# Side-chain replacements in a nanobody against a phage tail assembly chaperone

The nanobody covered a mostly helical surface of the phage tail assembly chaperone (TAC), a mix of hydrophobic, polar and charged side chains bordered by loops and the ends of the chain. All structures and binding effects below were computed, and none was measured in an experiment.

Target sequence: MQILKISIPELDKKPFQVPTSNKNVKEMYRYQLAVATLTNNITDENYAEQSLKLMDTSFDYLKDVLKLTDKQIKIIDEEMDLDGMQKIINKVSARLMGMSEEEADSLDSEETEAGE

Starting nanobody: QVQLVESGGGLVQAGDSLTLSCAASGRTSSIVVVGWFRQHPGKEREFVASITWSSGSTYYADSVKGRFTISRDDVKNMVYLQMNSLKPEDTAVYYCAAFARRRVGGLRILILYWGQGTQVTVSS

Predicted complex (target, then binder):
Amino acid sequence: MQILKISIPELDKKPFQVPTSNKNVKEMYRYQLAVATLTNNITDENYAEQSLKLMDTSFDYLKDVLKLTDKQIKIIDEEMDLDGMQKIINKVSARLMGMSEEEADSLDSEETEAGE
Amino acid sequence: QVQLVESGGGLVQAGDSLTLSCAASGRTSSIVVVGWFRQHPGKEREFVASITWSSGSTYYADSVKGRFTISRDDVKNMVYLQMNSLKPEDTAVYYCAAFARRRVGGLRILILYWGQGTQVTVSS
């Protein structure tokens, strides 16, 4: 079992230690299923409620995988916007799927974005 | 979006080899990593192996290291899982999964797409 070192300097000077355990990979998979379910059910009438559910699910995912402290949770909640939080989610998810840290960091670059 | 179709499953005996295939179609240029997961009866899906689309870097679960090999064919948009020295414990439905880039509003997200699965049964 490999232990990933995931650098998120906004949350901690030291890299997070994330085992590639079945538990953590299942948490990433469950998160992705929840994202798909929530996004498929969004309407103009329920947009706010579904967006809050997605944010709560995202916090649970990051808390469980990164073992976030109350202080780190507060940083995400009070000092970041949705884009910043999403970048962390993407990095953690990509790393759990086997991408290197350099590859995972490049996901936010405009030069690496594939067309739609 | 991205569609994934697995093939190559079947019934084999312990010690046999089997190759699974995953055909990707649709917006394949958005794919960043492809992996295999498996689901044992009554259990949740677990990670087996992955390959990064651009670099070809591979990653394996401990339970399959040295026995399974993941590879890809960029021209055909195919990913293969070569399974050697199969054990009854490898009996599962095997799913191909792909992370692909997608922009939703102003957010750059990764979306995980799944195939329908292919059954592998290893008898003792």

Numbering runs sequentially along each chain, without an antibody scheme. Each round was made from the best design up to that point, the baseline, and its replacements were carried forward only where stated.

## Round 1: V104→I/I109→L

The V104→I/I109→L variant, modelled with the target, seemed a far stronger binder than the starting design and became the baseline. In CDR3, V104 had made no steady contact, whereas the larger isoleucine reached target T39. Binder position 109 lay against target Q86 both before and after. The added nonpolar contact at T39 plausibly helped, but neither replacement was tested alone.

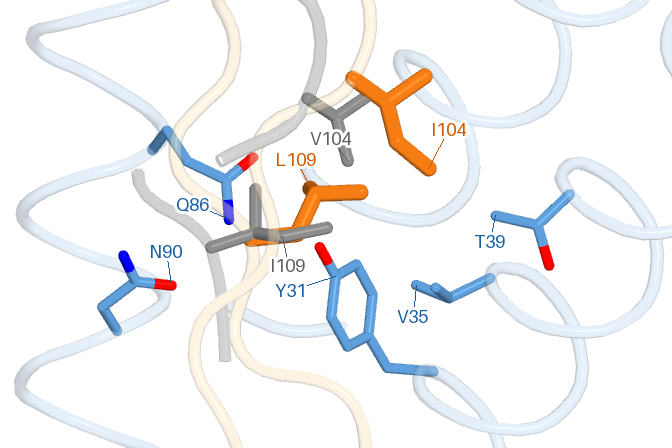
V104→I/I109→L near target V35, T39, Q86 and N90, with old side chains gray, new ones orange and target residues blue. These views use one predicted model apiece and draw its polar contacts as dashes; a bond that most other predictions lack is treated as absent in the text.

## Round 2: S55→R

Predicted binding under S55→R was impaired. The CDR2 serine had hydrogen-bonded to target E103, while arginine only grazed target E102 and E103. A positive charge looks attractive beside glutamates, but the short hydroxyl was probably better placed.

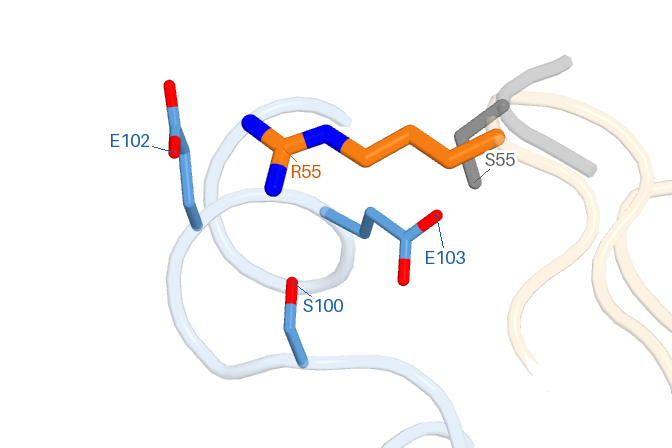
S55→R beside target S100, E102 and E103.

## Round 3: S55→K/R101→M

The binder bearing S55→K/R101→M was predicted to stick less well than the baseline. Lysine traded the hydrogen bond to target E103 for a salt bridge with target E102. In CDR3, methionine settled against target L107, which R101 had only brushed. These new contacts apparently did not repay what was given up, though the cost could not be assigned to either replacement.

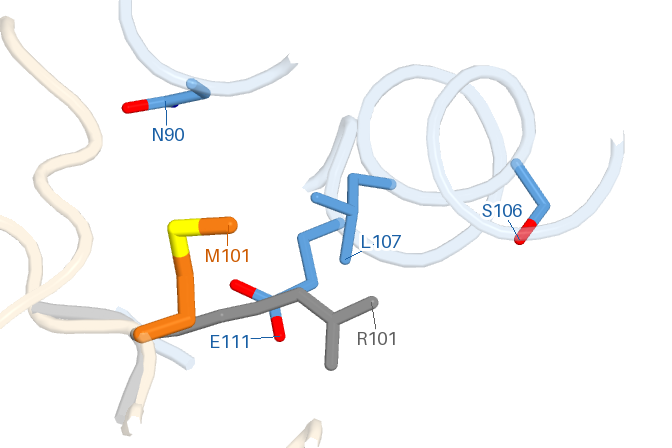
R101→M near target S106, L107 and E111.

## Round 4: R108→N

Against the target, the R108→N form was computed to perform far worse than the baseline. This CDR3 arginine had formed a salt bridge with target D83 and a hydrogen bond to the backbone of target D108. Asparagine kept only the main-chain bond to target N90. Arginine's reach and charge seemed to outweigh any repulsion from nearby target K87.

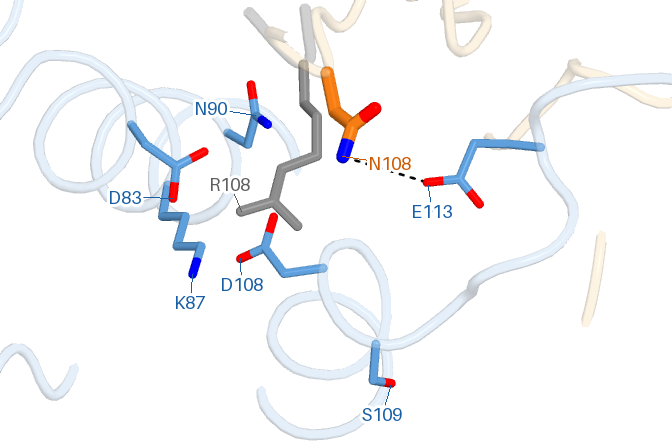
R108→N among target D83, K87, N90 and D108.

## Round 5: F99→H

F99→H yielded a binder predicted to grip the target far less firmly. The CDR3 phenylalanine had nestled among target M28, Q32, S93 and M97, and histidine retained only S93 and M97. A polar ring is costly to bury, which may have made it a poor neighbour for the methionine.

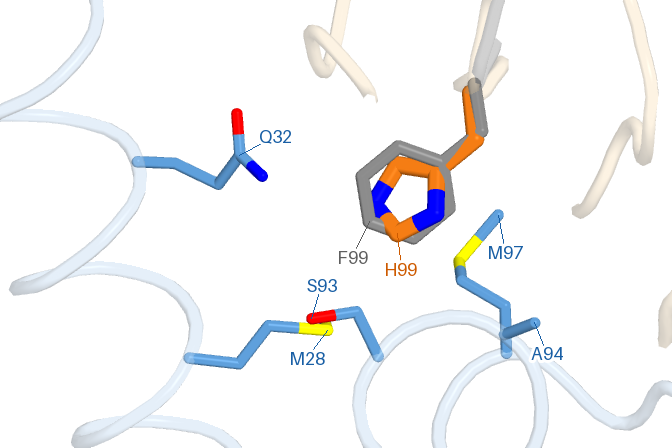
F99→H with target M28, Q32, S93 and M97.

## Round 6: L109→V/L112→T

When L109→V/L112→T was introduced, the modelled complex was much weaker. Valine fell almost out of reach of target Q86. L112, also in CDR3, had rested against target Y29 and Q32 and bonded to Q32 through its backbone, whereas threonine made only glancing contact with Q32. Both side chains were shorter, and either could have loosened the fit.

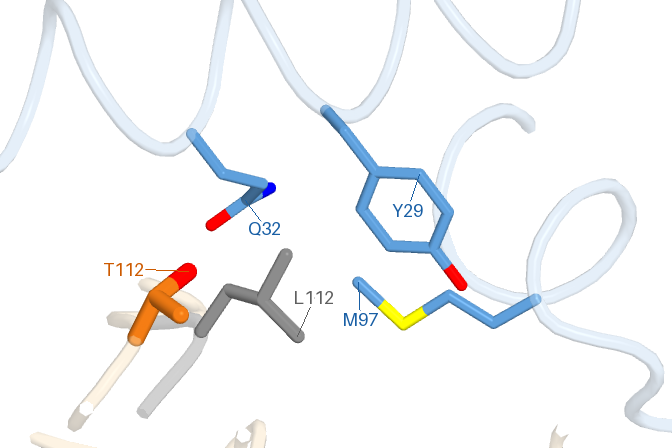
L112→T near target Y29, Q32 and M97.

## Round 7: V34→I/L110→F

The V34→I/L110→F variant seemed a weaker binder in the model. In CDR1, isoleucine lost valine's faint contact with target M97. In CDR3, phenylalanine kept leucine's contacts with target Q32 and N90 and added target L107. However, binder F99 lost target M28 and Q32, and binder R108 lost its backbone bond to target N90. The ring may have crowded its neighbours, though it was not tested alone.

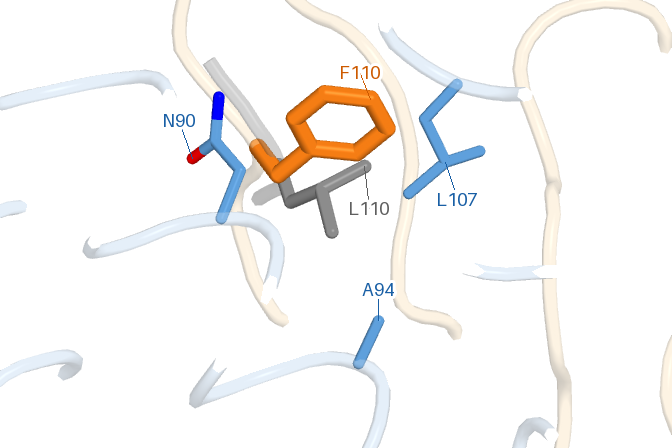
L110→F beside target N90, A94 and L107.

## Round 8: L112→S

Predicted binding under L112→S was severely impaired. Serine merely brushed target Q32 and A36, giving up leucine's packing with target Y29 and Q32 and the backbone bond to Q32. Binder F37 also lost contact with target M97. Together with round 6, this suggested that position 112 needed hydrophobic bulk to keep that stretch of CDR3 seated.

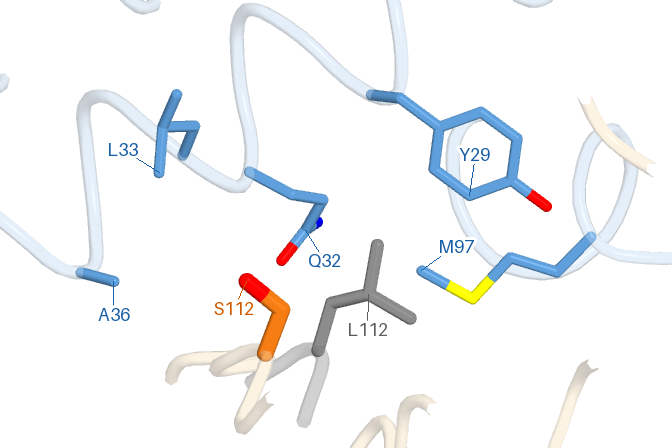
L112→S with target Y29, Q32, A36 and M97.

## Round 9: F99→P/L110→Y

The binder bearing F99→P/L110→Y was expected to stick far less well than the baseline. Its placement on the target was too uncertain for new contacts to be read. Proline restricts the backbone, and tyrosine brings a bulky polar ring to where leucine had met target Q32 and N90, so either could have disturbed CDR3.

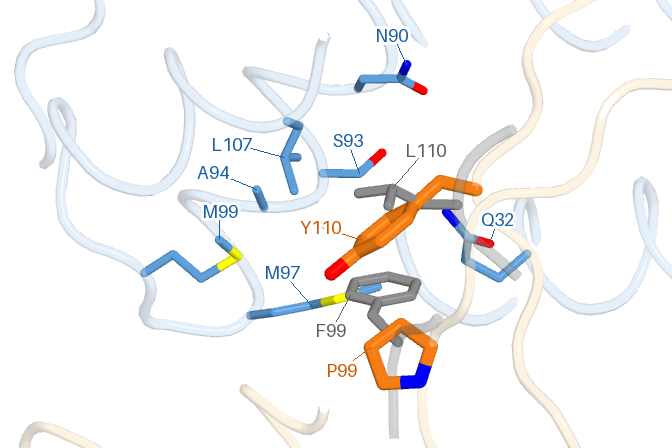
F99→P/L110→Y near target Q32, N90, S93 and M97.

## Round 10: V32→L/A97→K

Against the target, the V32→L/A97→K form did far worse than the baseline in the prediction. In CDR1, leucine touched target L107 just as valine had. At the base of CDR3, lysine swapped a marginal contact with target M97 for one with target Y29, and binder V33 also lost M97. A charge beside this hydrophobic patch may have been unwelcome, but the replacements were not separated.

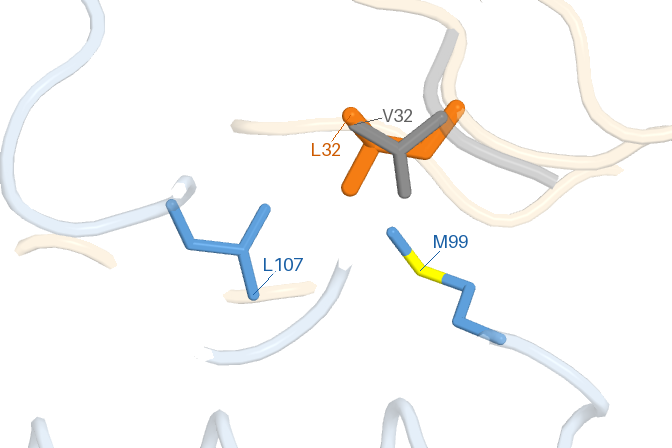
V32→L next to target M99 and L107.

## Round 11: R101→E

R101→E yielded a binder with a weaker predicted grip. Arginine had only skimmed target S106 and L107, while glutamate hydrogen-bonded to target T112. The whole nanobody shifted, and binder V33 left target M97 and M99. An acid may have sat poorly beside the target's glutamate-rich tail, though the movement made the cause hard to isolate.

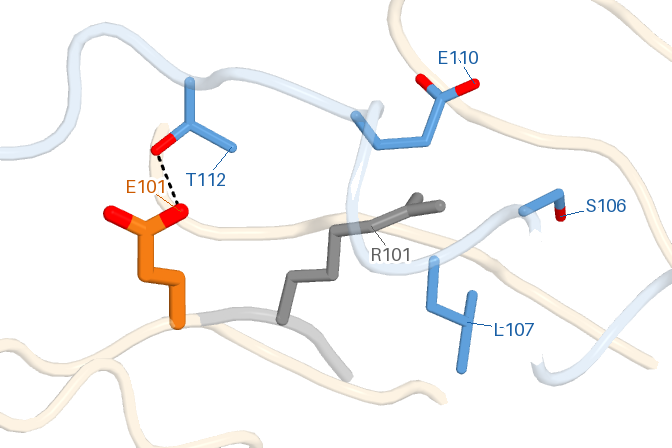
R101→E near target S106, L107, E110 and T112.

## Round 12: G35→R

When G35→R was introduced, the computed complex was weaker. This CDR1 glycine had lain just within reach of target M97. Arginine bonded to the backbone of target G98, leaned on target M99 and formed a salt bridge with target E103. But the nanobody moved, parting binder V33 from target M97 and binder E44 from target K26. There was probably no room for so large a side chain in the original arrangement.

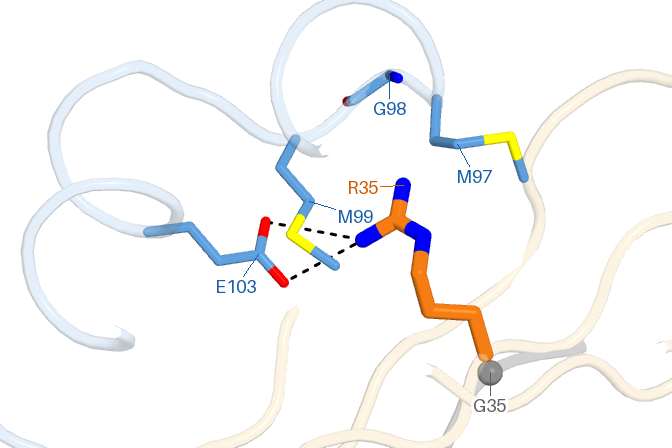
G35→R with target M97, G98, M99 and E103, the old binder laid onto the new pose.

## Round 13: I111→K

The I111→K variant, modelled with the target, seemed a stronger binder and became the baseline. The CDR3 isoleucine had packed against target V35. Lysine kept that contact and extended to target T39, making a hydrogen bond there, and binder R102 also came to rest on T39. Lysine's hydrocarbon stem and polar tip appeared to suit a helix face with valine next to threonine.

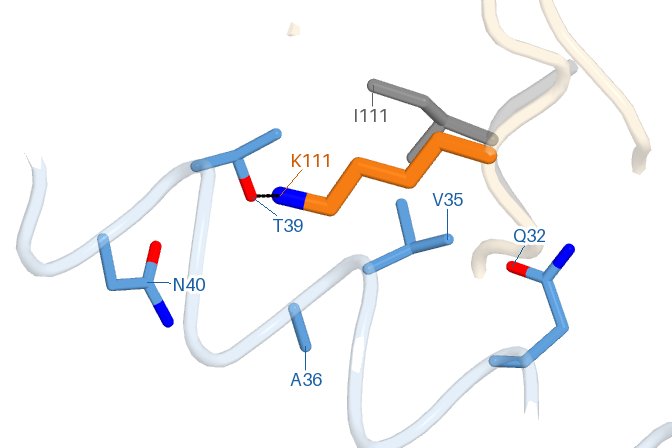
I111→K along target V35, A36, T39 and N40.

## Round 14: K111→Y

Predicted binding under K111→Y was sharply impaired. Tyrosine lay against target A36 but lost target V35 and T39, including the hydrogen bond, and binder R102 lost T39 too. The rigid ring apparently could not follow the helix as lysine had.

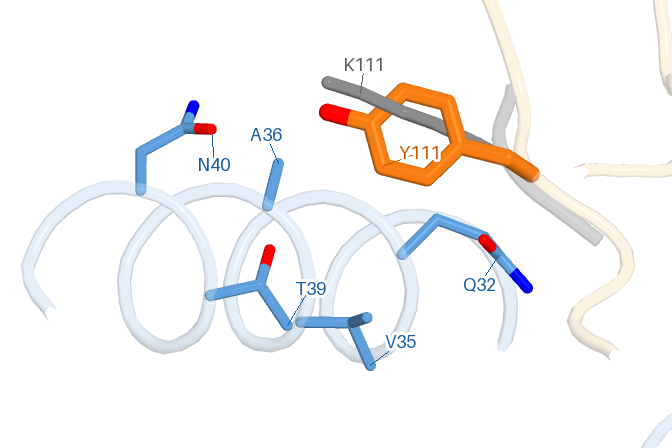
K111→Y beside target V35, A36 and T39.

## Round 15: T52→Y/R101→L

The binder bearing T52→Y/R101→L was predicted to stick much less well than the baseline. In CDR2, tyrosine gave up threonine's hydrogen bond to target E103, but touched target M99 and E103 and bonded to target S106 and E110. In this baseline, R101 had a salt bridge with target E110, contact with target E111 and a bond to the backbone of target L107. Leucine held none of these, a plausible cause, although tyrosine could have contributed.

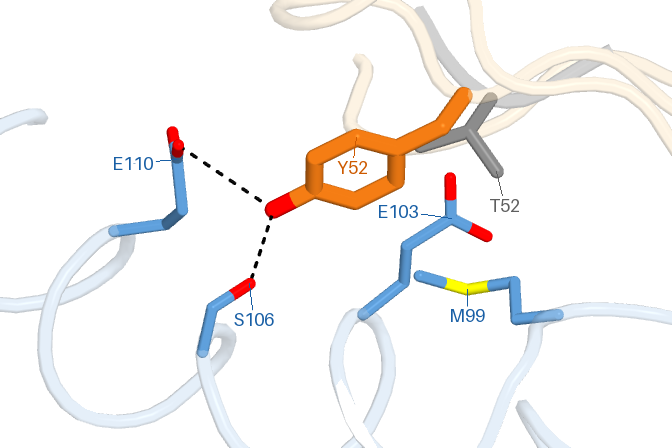
T52→Y among target M99, E103, S106 and E110.

## Round 16: S50→E

Against the target, the S50→E form was computed to perform far worse than the baseline. The CDR2 serine had hydrogen-bonded to the backbone of target M97, whereas glutamate hardly reached M97 or G98. Bonds from binder S57 to target E103 and from binder Y59 to target Q2 also disappeared. A carboxylate cannot donate a hydrogen bond as a hydroxyl does, which likely mattered here.

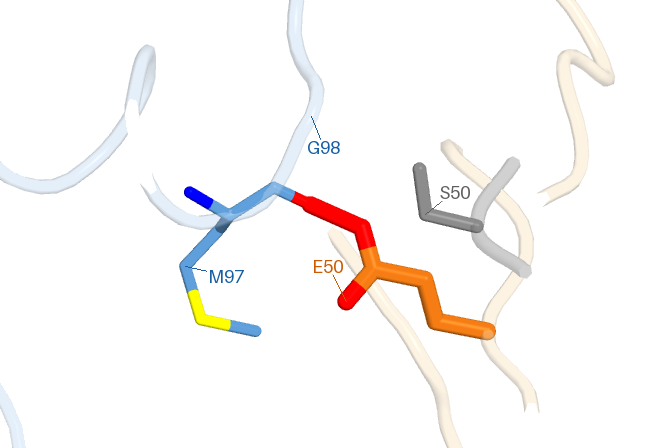
S50→E next to target M97 and G98.

## Round 17: R101→S

R101→S yielded a binder expected to grip far less firmly. Serine lost arginine's contacts with target L107, E110 and E111, leaving only a fleeting one with target E116. With this replacement made alone, the result pointed to the value of a long, basic side chain facing the acidic tail.

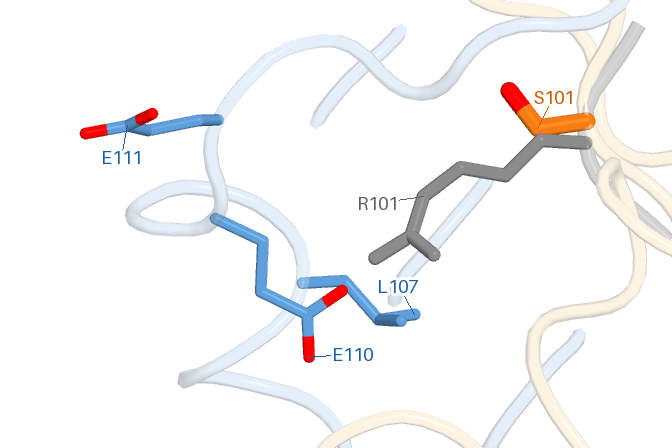
R101→S near target L107, E110 and E111.

## Round 18: F99→L

When F99→L was introduced, the modelled complex was tighter, and this design became the baseline. Leucine kept target S93 and M97 but let go of target M28 and Q32, while binder L112 moved from target Y29 to M97. Histidine had kept the same partners in round 5, so those contacts alone did not explain the gain. Leucine's compact, wholly nonpolar side chain may have fitted better against M97.

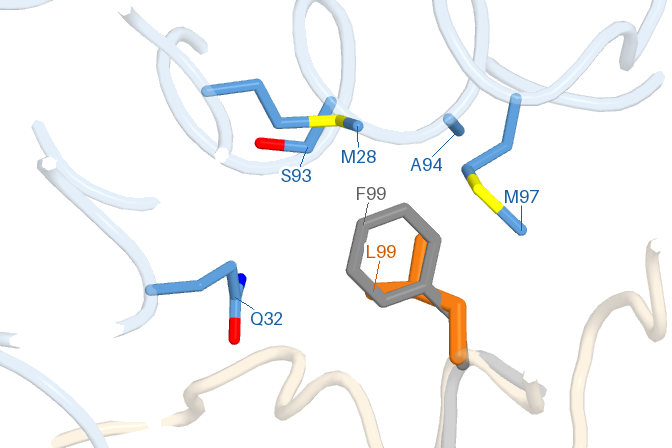
F99→L with target M28, Q32, S93 and M97.

## Round 19: S55→H/R102→N

The S55→H/R102→N variant seemed a weaker binder in the model. Histidine lost serine's hydrogen bond to target E103, and in CDR3 asparagine retained little of arginine's contact with target T39. Either loss could have been responsible.

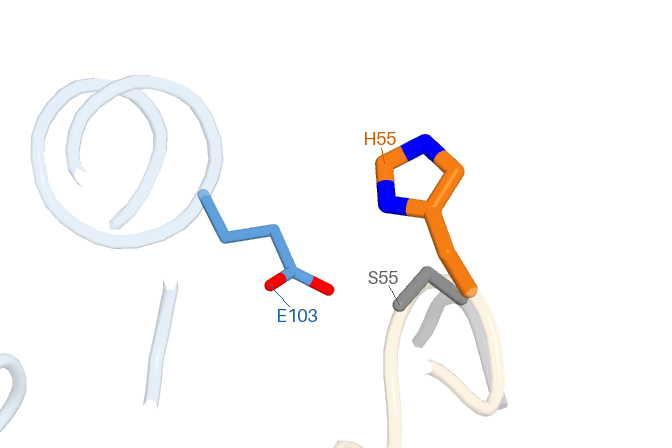
S55→H beside target E103.

## The resulting design

The best design came from round 18 and carried F99→L/V104→I/I109→L/I111→K. It was predicted to bind far better than the starting nanobody, with a confidently modelled interface.

Final nanobody: QVQLVESGGGLVQAGDSLTLSCAASGRTSSIVVVGWFRQHPGKEREFVASITWSSGSTYYADSVKGRFTISRDDVKNMVYLQMNSLKPEDTAVYYCAALARRRIGGLRLLKLYWGQGTQVTVSS

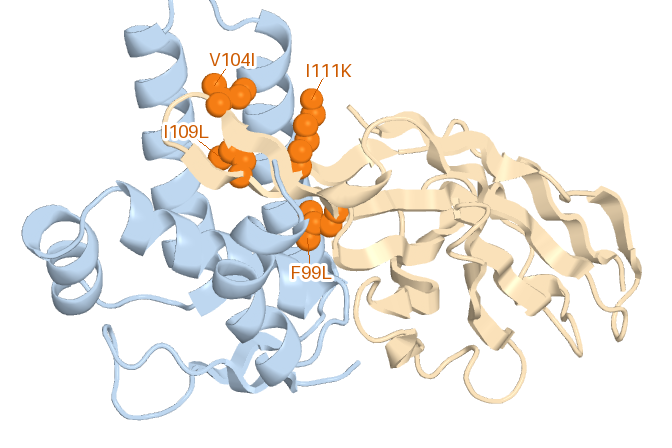
The whole final complex, with the target pale blue, the binder pale orange and side chains that differ from the start as orange spheres.

## What this target wants from a binder

The predictions favored a hydrophobic centre around target M97 and Q32, supplied by binder V33, F37, L99 and L112. Leucine did best of the residues tried at 99, and small polar residues at 112 were costly. The backbones of binder L110 and L112 bonded to target Q32, and both variants with an aromatic residue at 110 fared worse, although each carried another replacement.

Along target V35 to N40, the models favored a flexible lysine at binder 111. Isoleucine at 104 reached the same helix, though its benefit was seen only together with leucine at 109. Facing the target's acidic residues, arginines at binder 101 and 108 were preferred to every alternative tried. In CDR2, small hydroxyl side chains were favored: S50 for the backbone of target M97, and S55, accompanied by T52 and S57, for target E103.

The predictions argued against bulk at binder 35, an acid at 50, a polar ring at 99, tyrosine at 111 and long basic residues at 55. A new salt bridge or hydrogen bond often failed to pay when it came at the expense of contacts already in place.